Interviewer: The target is a bacterial HPt domain-containing protein: MIDWRRVNELKDEIGEEDFGEVAEIFLEEVDEVIARLRSSPDPALYEQDMHFLKGSALNLGFRGLSEICGQNETDAANGQGHQIQLEPVFTTYEQSKLEFMTKC

The starting binder is a nanobody: QLQLQESGPGLVKPSETLSLTCTVSGGSIEFIVFYWGWIRQPPGKGLEWIGHIDYLGSPYYNPSLENRVTISVDTSKNQFSLKLSSVTAADTAVYYCARVRRVSLIFDHRGQGTLVTVSS

Modelled complex:
């Protein structure tokens, strides 16, 4: 679920002190999008939401999440947003967040 | 310590294009959780949002300006830029570049600002 090489690259790029702050911001912003997708999903926003979740996942080393959101972004961009299932996004994020918080 | 610095001409003739660059130092532009934005303050008026962009090139513009504004990003130089075409005296303002938290839209860092005067 987590690409720990990518996590360590990010720490090297921005410094360990700044990594903690940036990681907290990533999780806060992602939590807000996930909460909205759970409570008030809007397929008109799926391309935008999956773009954000994919990019956040790539930046933070959430490889499993980035793969799912990347496919969903492509499907939404191609007019196939009706096929998108959000539950895999939620499950993968929560598992990845738990692993990240436990080992970081 | 993240720093944002505006650069570009301070004087622009009417009908020409205003062009500014923001150089980001002490941090990376390549984080999707941030937008990189431009705001301005005309003399004696409040702040006006111009637009912002993520580092992958997805822009959002103030509808009142969108026909004249282009924001772009150059990740290789850790920079982003503003072009505002067909300027008039009404575009005279202090221009600031800023880092914006993507979801909350809070501006958490801002440059010192640069005055751009539109005059013949």
């Amino acid at each position: 679920m987590i690409d720990w090489r990518r996590v360590n690259e990010l720490k090297d790029e921005i410094g360990e002190e700044d990594f903690g702050e940036v990681a907290e911001i990533f999780l806060e912003e992602v939590d807000e999008v996930i909460a909205r997708l759970r409570s008030s999903p809007d397929p008109a926003l799926y391309e935008q939401d999956m773009h954000f979740l994919k990019g956040s996942a790539l930046n933070l080393g959430f490889r499993g999440l980035s793969e799912i959101c990347g496919q969903n972004e492509t499907d939404a961009a191609n007019g196939q947003g009706h096929q998108i299932q959000l539950e895999p996004v939620f499950t993968t994020y929560e598992q990845s967040k738990l692993e990240f918080m436990t080992k970081c | 310590q993240l720093q944002l610095q505006e650069s570009g001409p301070g004087l622009v003739k009417p009908s020409e294009t205003l062009s500014l660059t923001c150089t980001v130092s002490g941090g990376s532009i390549e984080f999707i959780v941030f937008y990189w934005g431009w705001i301005r303050q005309p003399p004696g008026k409040g702040l006006e949002w111009i637009g912002h962009i993520d580092y992958l090139g997805s822009p959002y513009y103030n509808p009142s300006l969108e026909n004249r504004v282009t924001i772009s990003v150059d990740t290789s130089k850790n920079q982003f830029s503003l072009k505002l075409s067909s300027v008039t005296a009404a575009d005279t303002a202090v221009y600031y570049c800023a880092r914006v938290r993507r979801v909350s839209l809070i501006f958490d860092h801002r440059g010192q600002g640069t005055l751009v005067t539109v005059s013949s």

How does it sit?

Designer: Every structure and binding effect here is a computational prediction, not a measurement. Numbering is sequential along each chain, and all substitutions are in the binder.

The nanobody's loops lie against the target's helices. In CDR1, Phe31, Val33 and Phe34 cover a largely hydrophobic surface that includes target Ile25 and Phe26, while binder Ile32 makes a backbone hydrogen bond to target Asn59. CDR2 meets target His51, and CDR3 reaches target Phe52 and the acidic stretch of Glu28, Glu29 and Glu32.

Interviewer: What does the first round's glutamate in place of Leu56 do?

Designer: It is predicted to diminish binding. This CDR2 leucine rests against target His51. The variant cannot be placed reliably, so the glutamate's contacts are unknown.

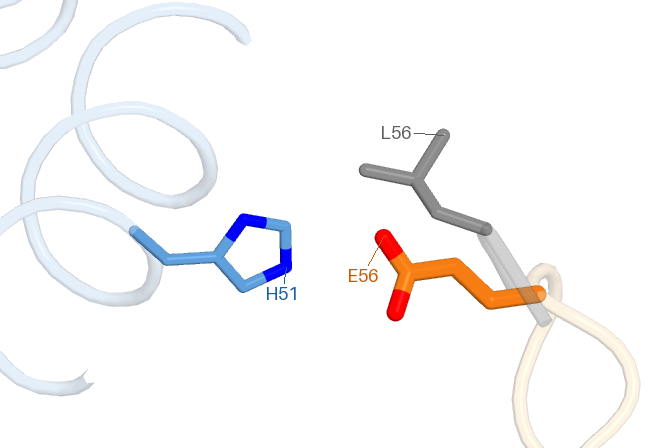
Glutamate in place of Leu56 beside target His51, with the old side chain gray, the new one orange and target residues blue. Here and below, any dashes link polar atoms that lie close in one sampled model; the description keeps to bonds found in a majority of the models.

Interviewer: And asparagine in place of Asp54?

Designer: That is expected to hurt. Asp54, in CDR2, hydrogen-bonds to target His51. Asparagine has a similar shape but is neutral, so the charge may matter, though the variant's position is uncertain.

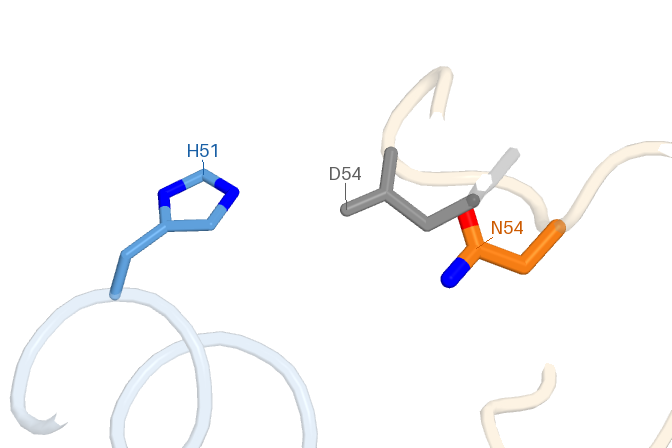
Asparagine in place of Asp54, with target His51.

Interviewer: What about asparagine in place of Phe34, threonine in place of Asp54 and histidine in place of Arg102?

Designer: The calculation disfavors the set. The original residues meet target Ile25, His51 and Phe52 respectively, so every loop is disturbed. No dependable arrangement emerges, and no single substitution can be blamed.

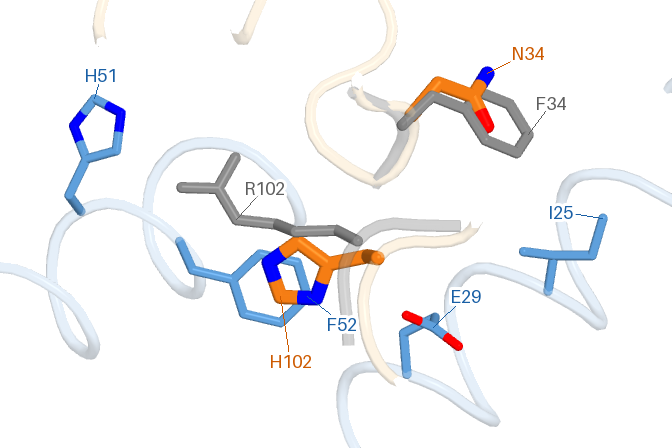
Histidine in place of Arg102 and asparagine in place of Phe34, overlaid on the earlier pose with target Ile25, Glu29, His51 and Phe52.

Interviewer: Glutamine in place of Leu56?

Designer: Predicted binding is reduced, and the docking is unclear. Both neutral and charged polar replacements fall short, suggesting that leucine's nonpolar contact with target His51 is useful in this design.

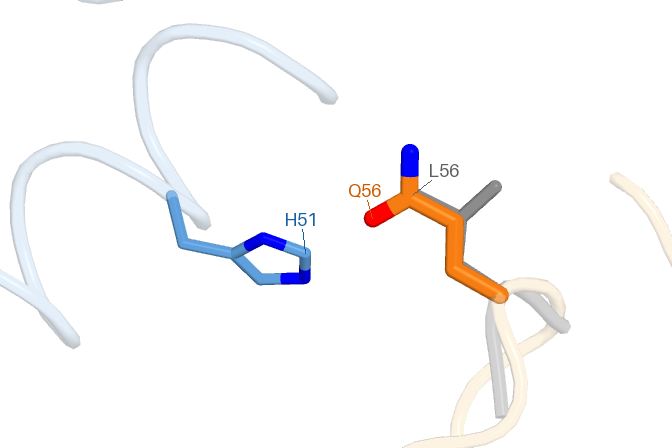
Glutamine in place of Leu56, overlaid on the earlier pose with target His51.

Interviewer: How about valine in place of Phe31, leucine in place of Val33 and histidine in place of Tyr55?

Designer: Together they are predicted to be damaging. Binder Phe31 and Val33 both lean on target Phe26, while Tyr55 in CDR2 only grazes target Asn59. Reshaping CDR1 may spoil the fit, but the new contacts are unresolved and the effects inseparable.

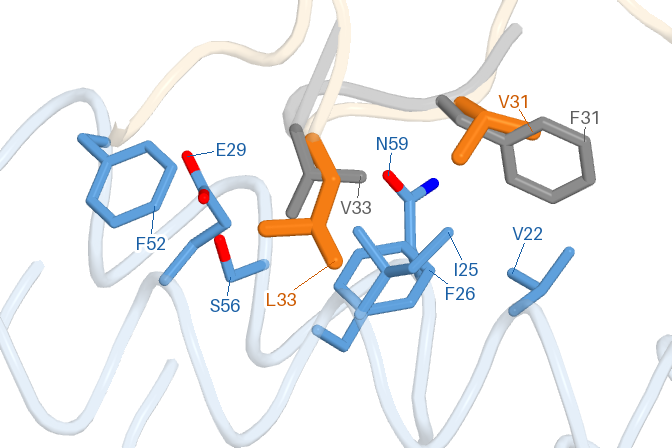
Leucine in place of Val33 and valine in place of Phe31, overlaid on the earlier pose near target Val22, Phe26 and Phe52.

Interviewer: Isoleucine in place of Arg101?

Designer: It is expected to hurt. This CDR3 arginine lies against target Ile25 and forms a salt bridge with target Glu28. Isoleucine's placement is uncertain, but it has no charge to sustain that bridge.

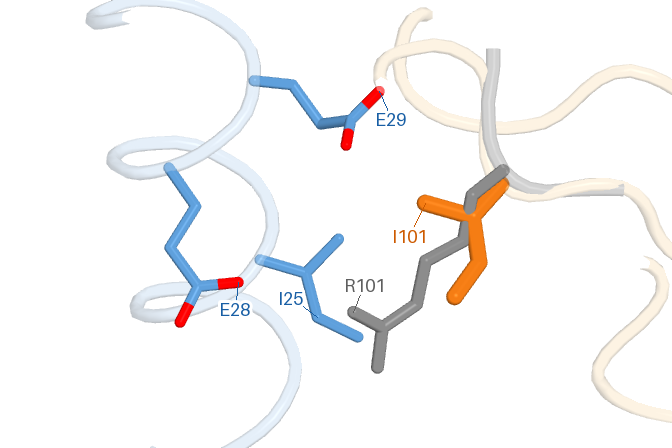
Isoleucine in place of Arg101, overlaid on the earlier pose with target Ile25, Glu28 and Glu29.

Interviewer: What of asparagine in place of Asp54, threonine in place of Pro59 and phenylalanine in place of Tyr60?

Designer: This CDR2 combination is predicted to diminish binding, with no trustworthy pose. Pro59 has no lasting target contact, and Tyr60 just brushes target Gln48. The Asp54 substitution, already disfavored alone, could be explanation enough.

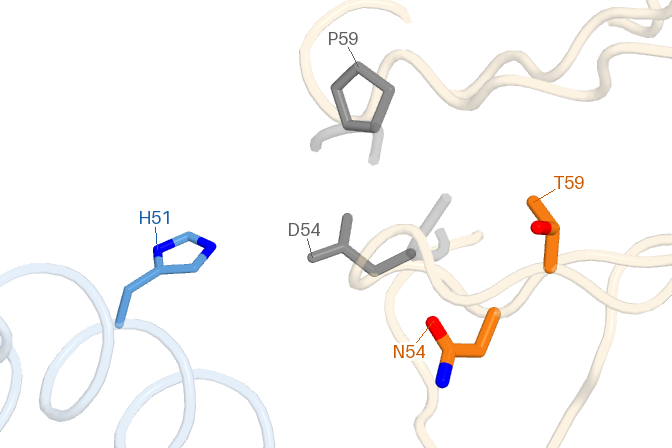
Asparagine in place of Asp54 and threonine in place of Pro59, with target His51.

Interviewer: Glutamate in place of Arg101?

Designer: The calculation disfavors it. The geometry is unresolved, but an acid here could repel target Glu28. As with isoleucine, losing the salt bridge is a plausible cause.

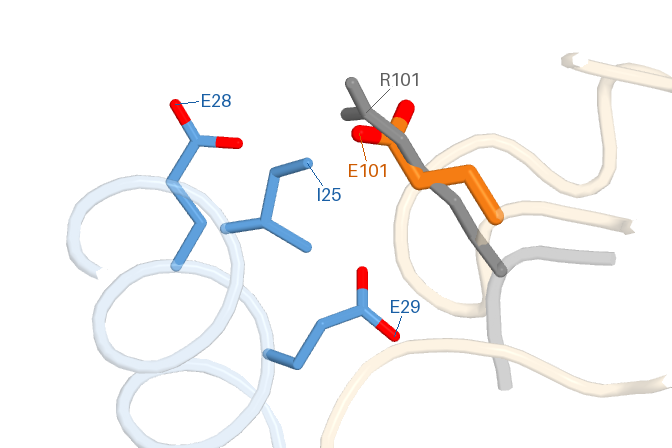
Glutamate in place of Arg101, overlaid on the earlier pose with target Ile25, Glu28 and Glu29.

Interviewer: Arginine in place of Ser104?

Designer: Predicted binding is reduced. This CDR3 serine makes only glancing contact with target Glu29. A positive charge might seem a good match, yet no convincing complex results, and the contacts don't say why.

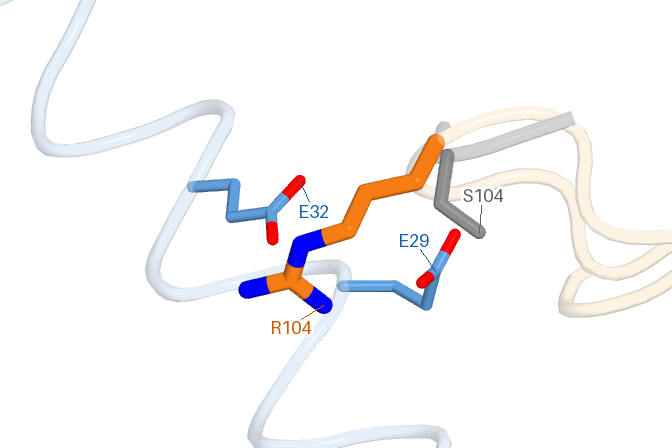
Arginine in place of Ser104, overlaid on the earlier pose with target Glu29 and Glu32.

Interviewer: What happens with proline in place of Val33?

Designer: It is predicted to be damaging. The valine nestles among target Phe26, Glu29 and Phe52. Proline restricts the backbone and removes its amide hydrogen, which may distort CDR1, though no reliable structure shows this.

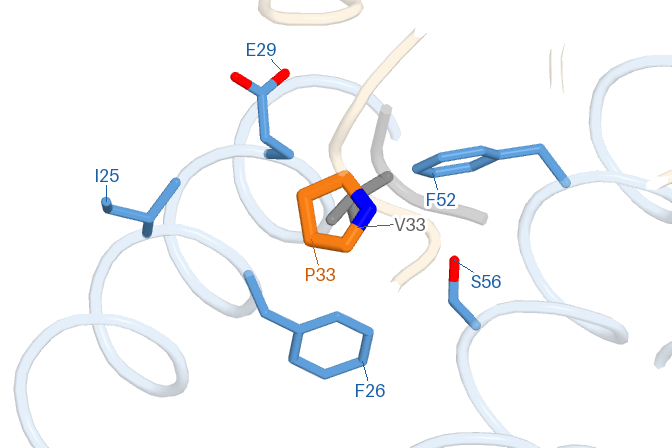
Proline in place of Val33, near target Phe26, Glu29 and Phe52.

Interviewer: And phenylalanine in place of Val33?

Designer: That too is expected to hurt. Where the ring would settle is unknown, but it may be too bulky. Alongside proline, this suggests that the site suits valine's particular shape.

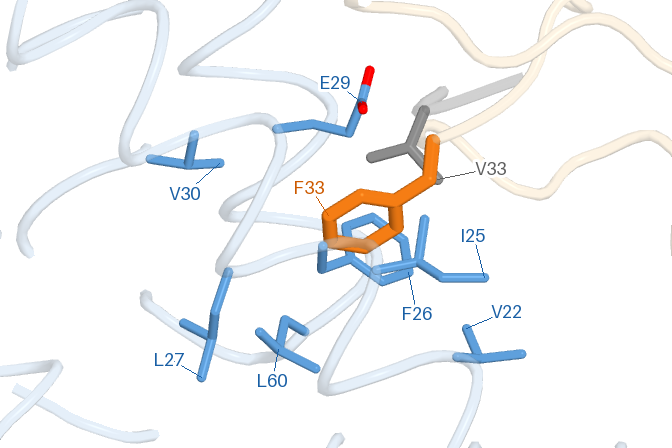
Phenylalanine in place of Val33, overlaid on the earlier pose near target Ile25, Phe26 and Glu29.

Interviewer: Isoleucine in place of Phe34?

Designer: It is predicted to diminish binding. Phe34 covers target Ile25, and a shorter, branched side chain may not reproduce that broad contact. The variant's own fit is undetermined.

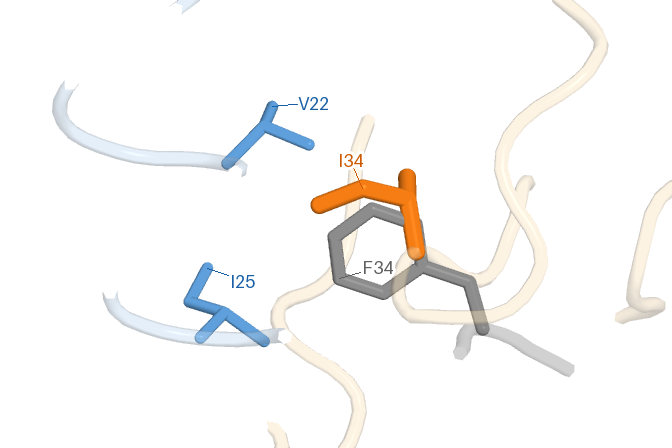
Isoleucine in place of Phe34, with target Val22 and Ile25.

Interviewer: Lysine in place of Ser104?

Designer: The calculation disfavors it and leaves its placement in doubt. As with arginine, having target Glu29 nearby does not guarantee a useful salt bridge.

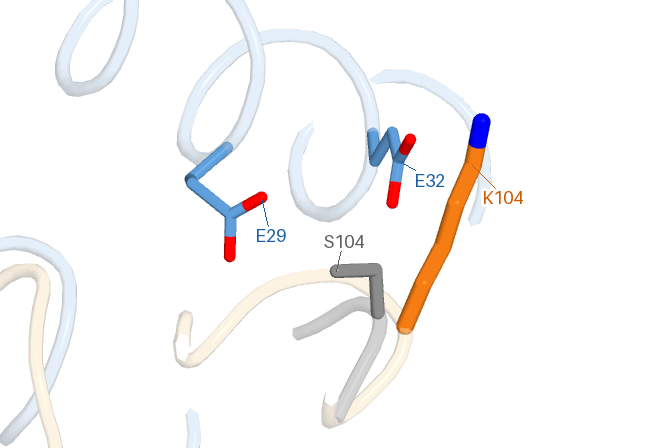
Lysine in place of Ser104, overlaid on the earlier pose with target Glu29 and Glu32.

Interviewer: Glycine in place of Ser104?

Designer: Predicted binding is reduced, again without a settled pose, so bulk alone cannot explain this position. Every replacement removes serine's hydroxyl, which may matter near target Glu29.

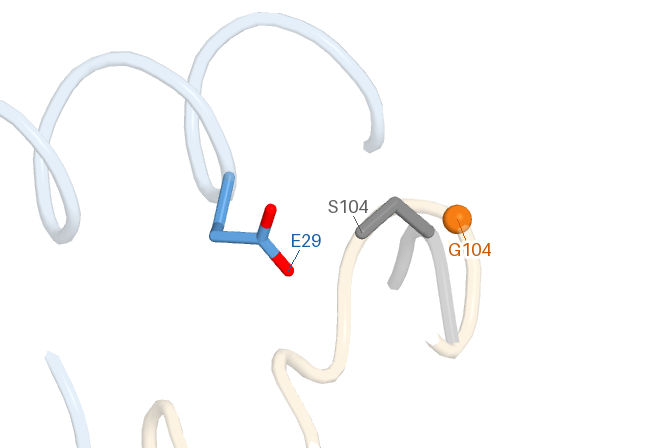
Glycine in place of Ser104, overlaid on the earlier pose with target Glu29.

Interviewer: How does valine in place of Phe31 fare by itself?

Designer: It is predicted to be damaging. Binder Phe31 rests in a hydrophobic patch formed by target Leu10, Ile14, Val22 and Phe26. The variant's contacts are uncertain, but valine may be too short to reach that surface. The starting design remains the running best.

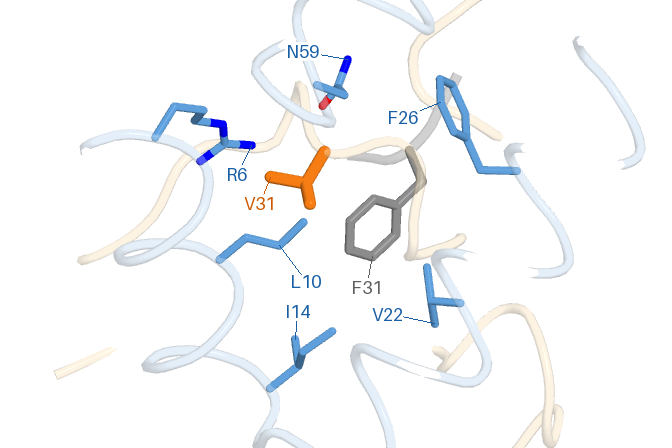
Valine in place of Phe31, with target Leu10, Ile14, Val22 and Phe26.

Interviewer: What about leucine in place of Ser28, glutamate in place of Leu56 and lysine in place of Tyr60?

Designer: The combination is predicted to boost binding greatly and becomes the running best. In CDR1, Ser28 has no lasting contact, whereas leucine lies against target Glu13 and Ile14, plausibly extending the hydrophobic interface. Binder Glu56 hydrogen-bonds to target His51, replacing leucine's nonpolar contact. Lys60 has no steady partner, giving up tyrosine's light touch on target Gln48.

The pose also shifts: binder Val103 gains contact with the target's Val33, and binder Ser104 forms backbone and side-chain hydrogen bonds to target Glu29. No substitution can take sole credit. Since Glu56 alone is disfavored, its effect may depend on the others, or they may outweigh it.

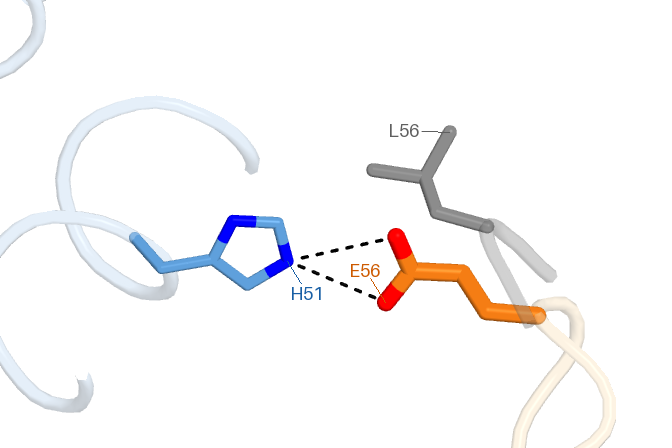
Glutamate in place of Leu56, with target His51.

Interviewer: On that running best, what does leucine in place of Phe31 do?

Designer: Predicted binding is improved, and it is carried forward. In the shifted pose, Phe31 touches target Leu10, Val22, Phe26 and Asn59, while leucine keeps only Phe26 and Asn59. Lost contacts don't explain a gain. Perhaps leucine fits more easily while retaining reach that valine lacks, although the valine result comes from the starting design.

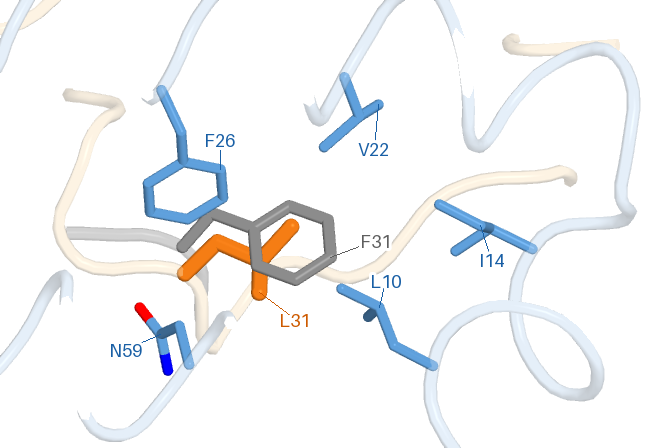
Leucine in place of Phe31, with target Leu10, Ile14, Val22, Phe26 and Asn59.

Interviewer: And asparagine in place of Glu30?

Designer: It is expected to help, and joins the running best. Both residues at this CDR1 position merely skim target Asn59, so the contacts offer no explanation. Removing a negative charge near an acidic target might contribute.

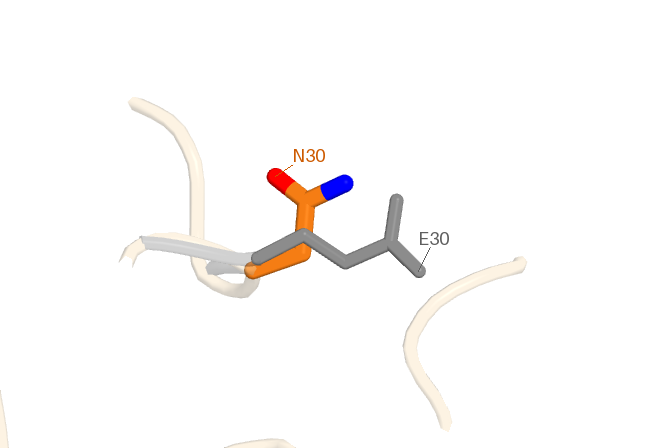
Asparagine in place of Glu30, with no target residue close enough to be drawn.

Interviewer: Which design comes out best overall?

Designer: It carries Leu28, Asn30, Leu31, Glu56 and Lys60, with a confidently modelled interface and predicted binding far better than the start's. Its sequence is: QLQLQESGPGLVKPSETLSLTCTVSGGLINLIVFYWGWIRQPPGKGLEWIGHIDYEGSPKYNPSLENRVTISVDTSKNQFSLKLSSVTAADTAVYYCARVRRVSLIFDHRGQGTLVTVSS

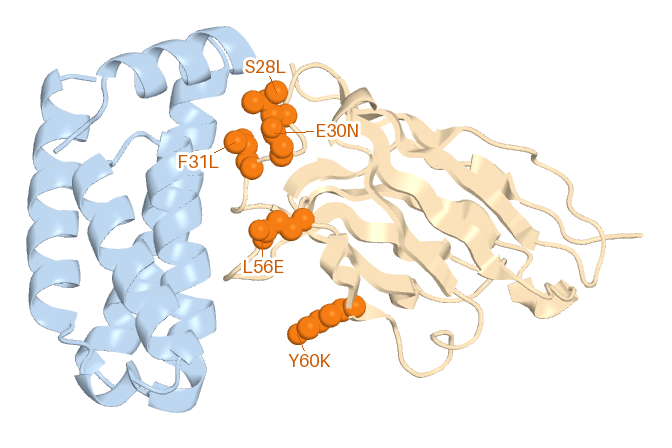
The whole final complex, with the target pale blue, the binder pale orange and side chains that differ from the start as orange spheres.

Interviewer: So what does this target want from a binder?

Designer: The predictions favor a hydrophobic CDR1 with well-matched shapes: Leu28 against target Glu13 and Ile14, Leu31 and compact Val33 against target Phe26, and aromatic Phe34 over target Ile25. Binder Ile32, never varied, spans target His51, Phe52, Gly55 and Ser56.

In CDR2, they favor keeping Asp54, and accept Glu56 as a hydrogen-bond partner for target His51 alongside Leu28 and Lys60. In CDR3, they favor positive Arg101 opposite target Glu28 and small, hydroxyl-bearing Ser104 at target Glu29. Binder Arg102 and Val103 also hold that glutamate through their backbones and rest on target Phe52.

They disfavor removing the charge at binder position 54 or 101, valine at 31, proline or phenylalanine at 33, isoleucine at 34, a lone polar substitution at 56, and glycine or long basic side chains at 104.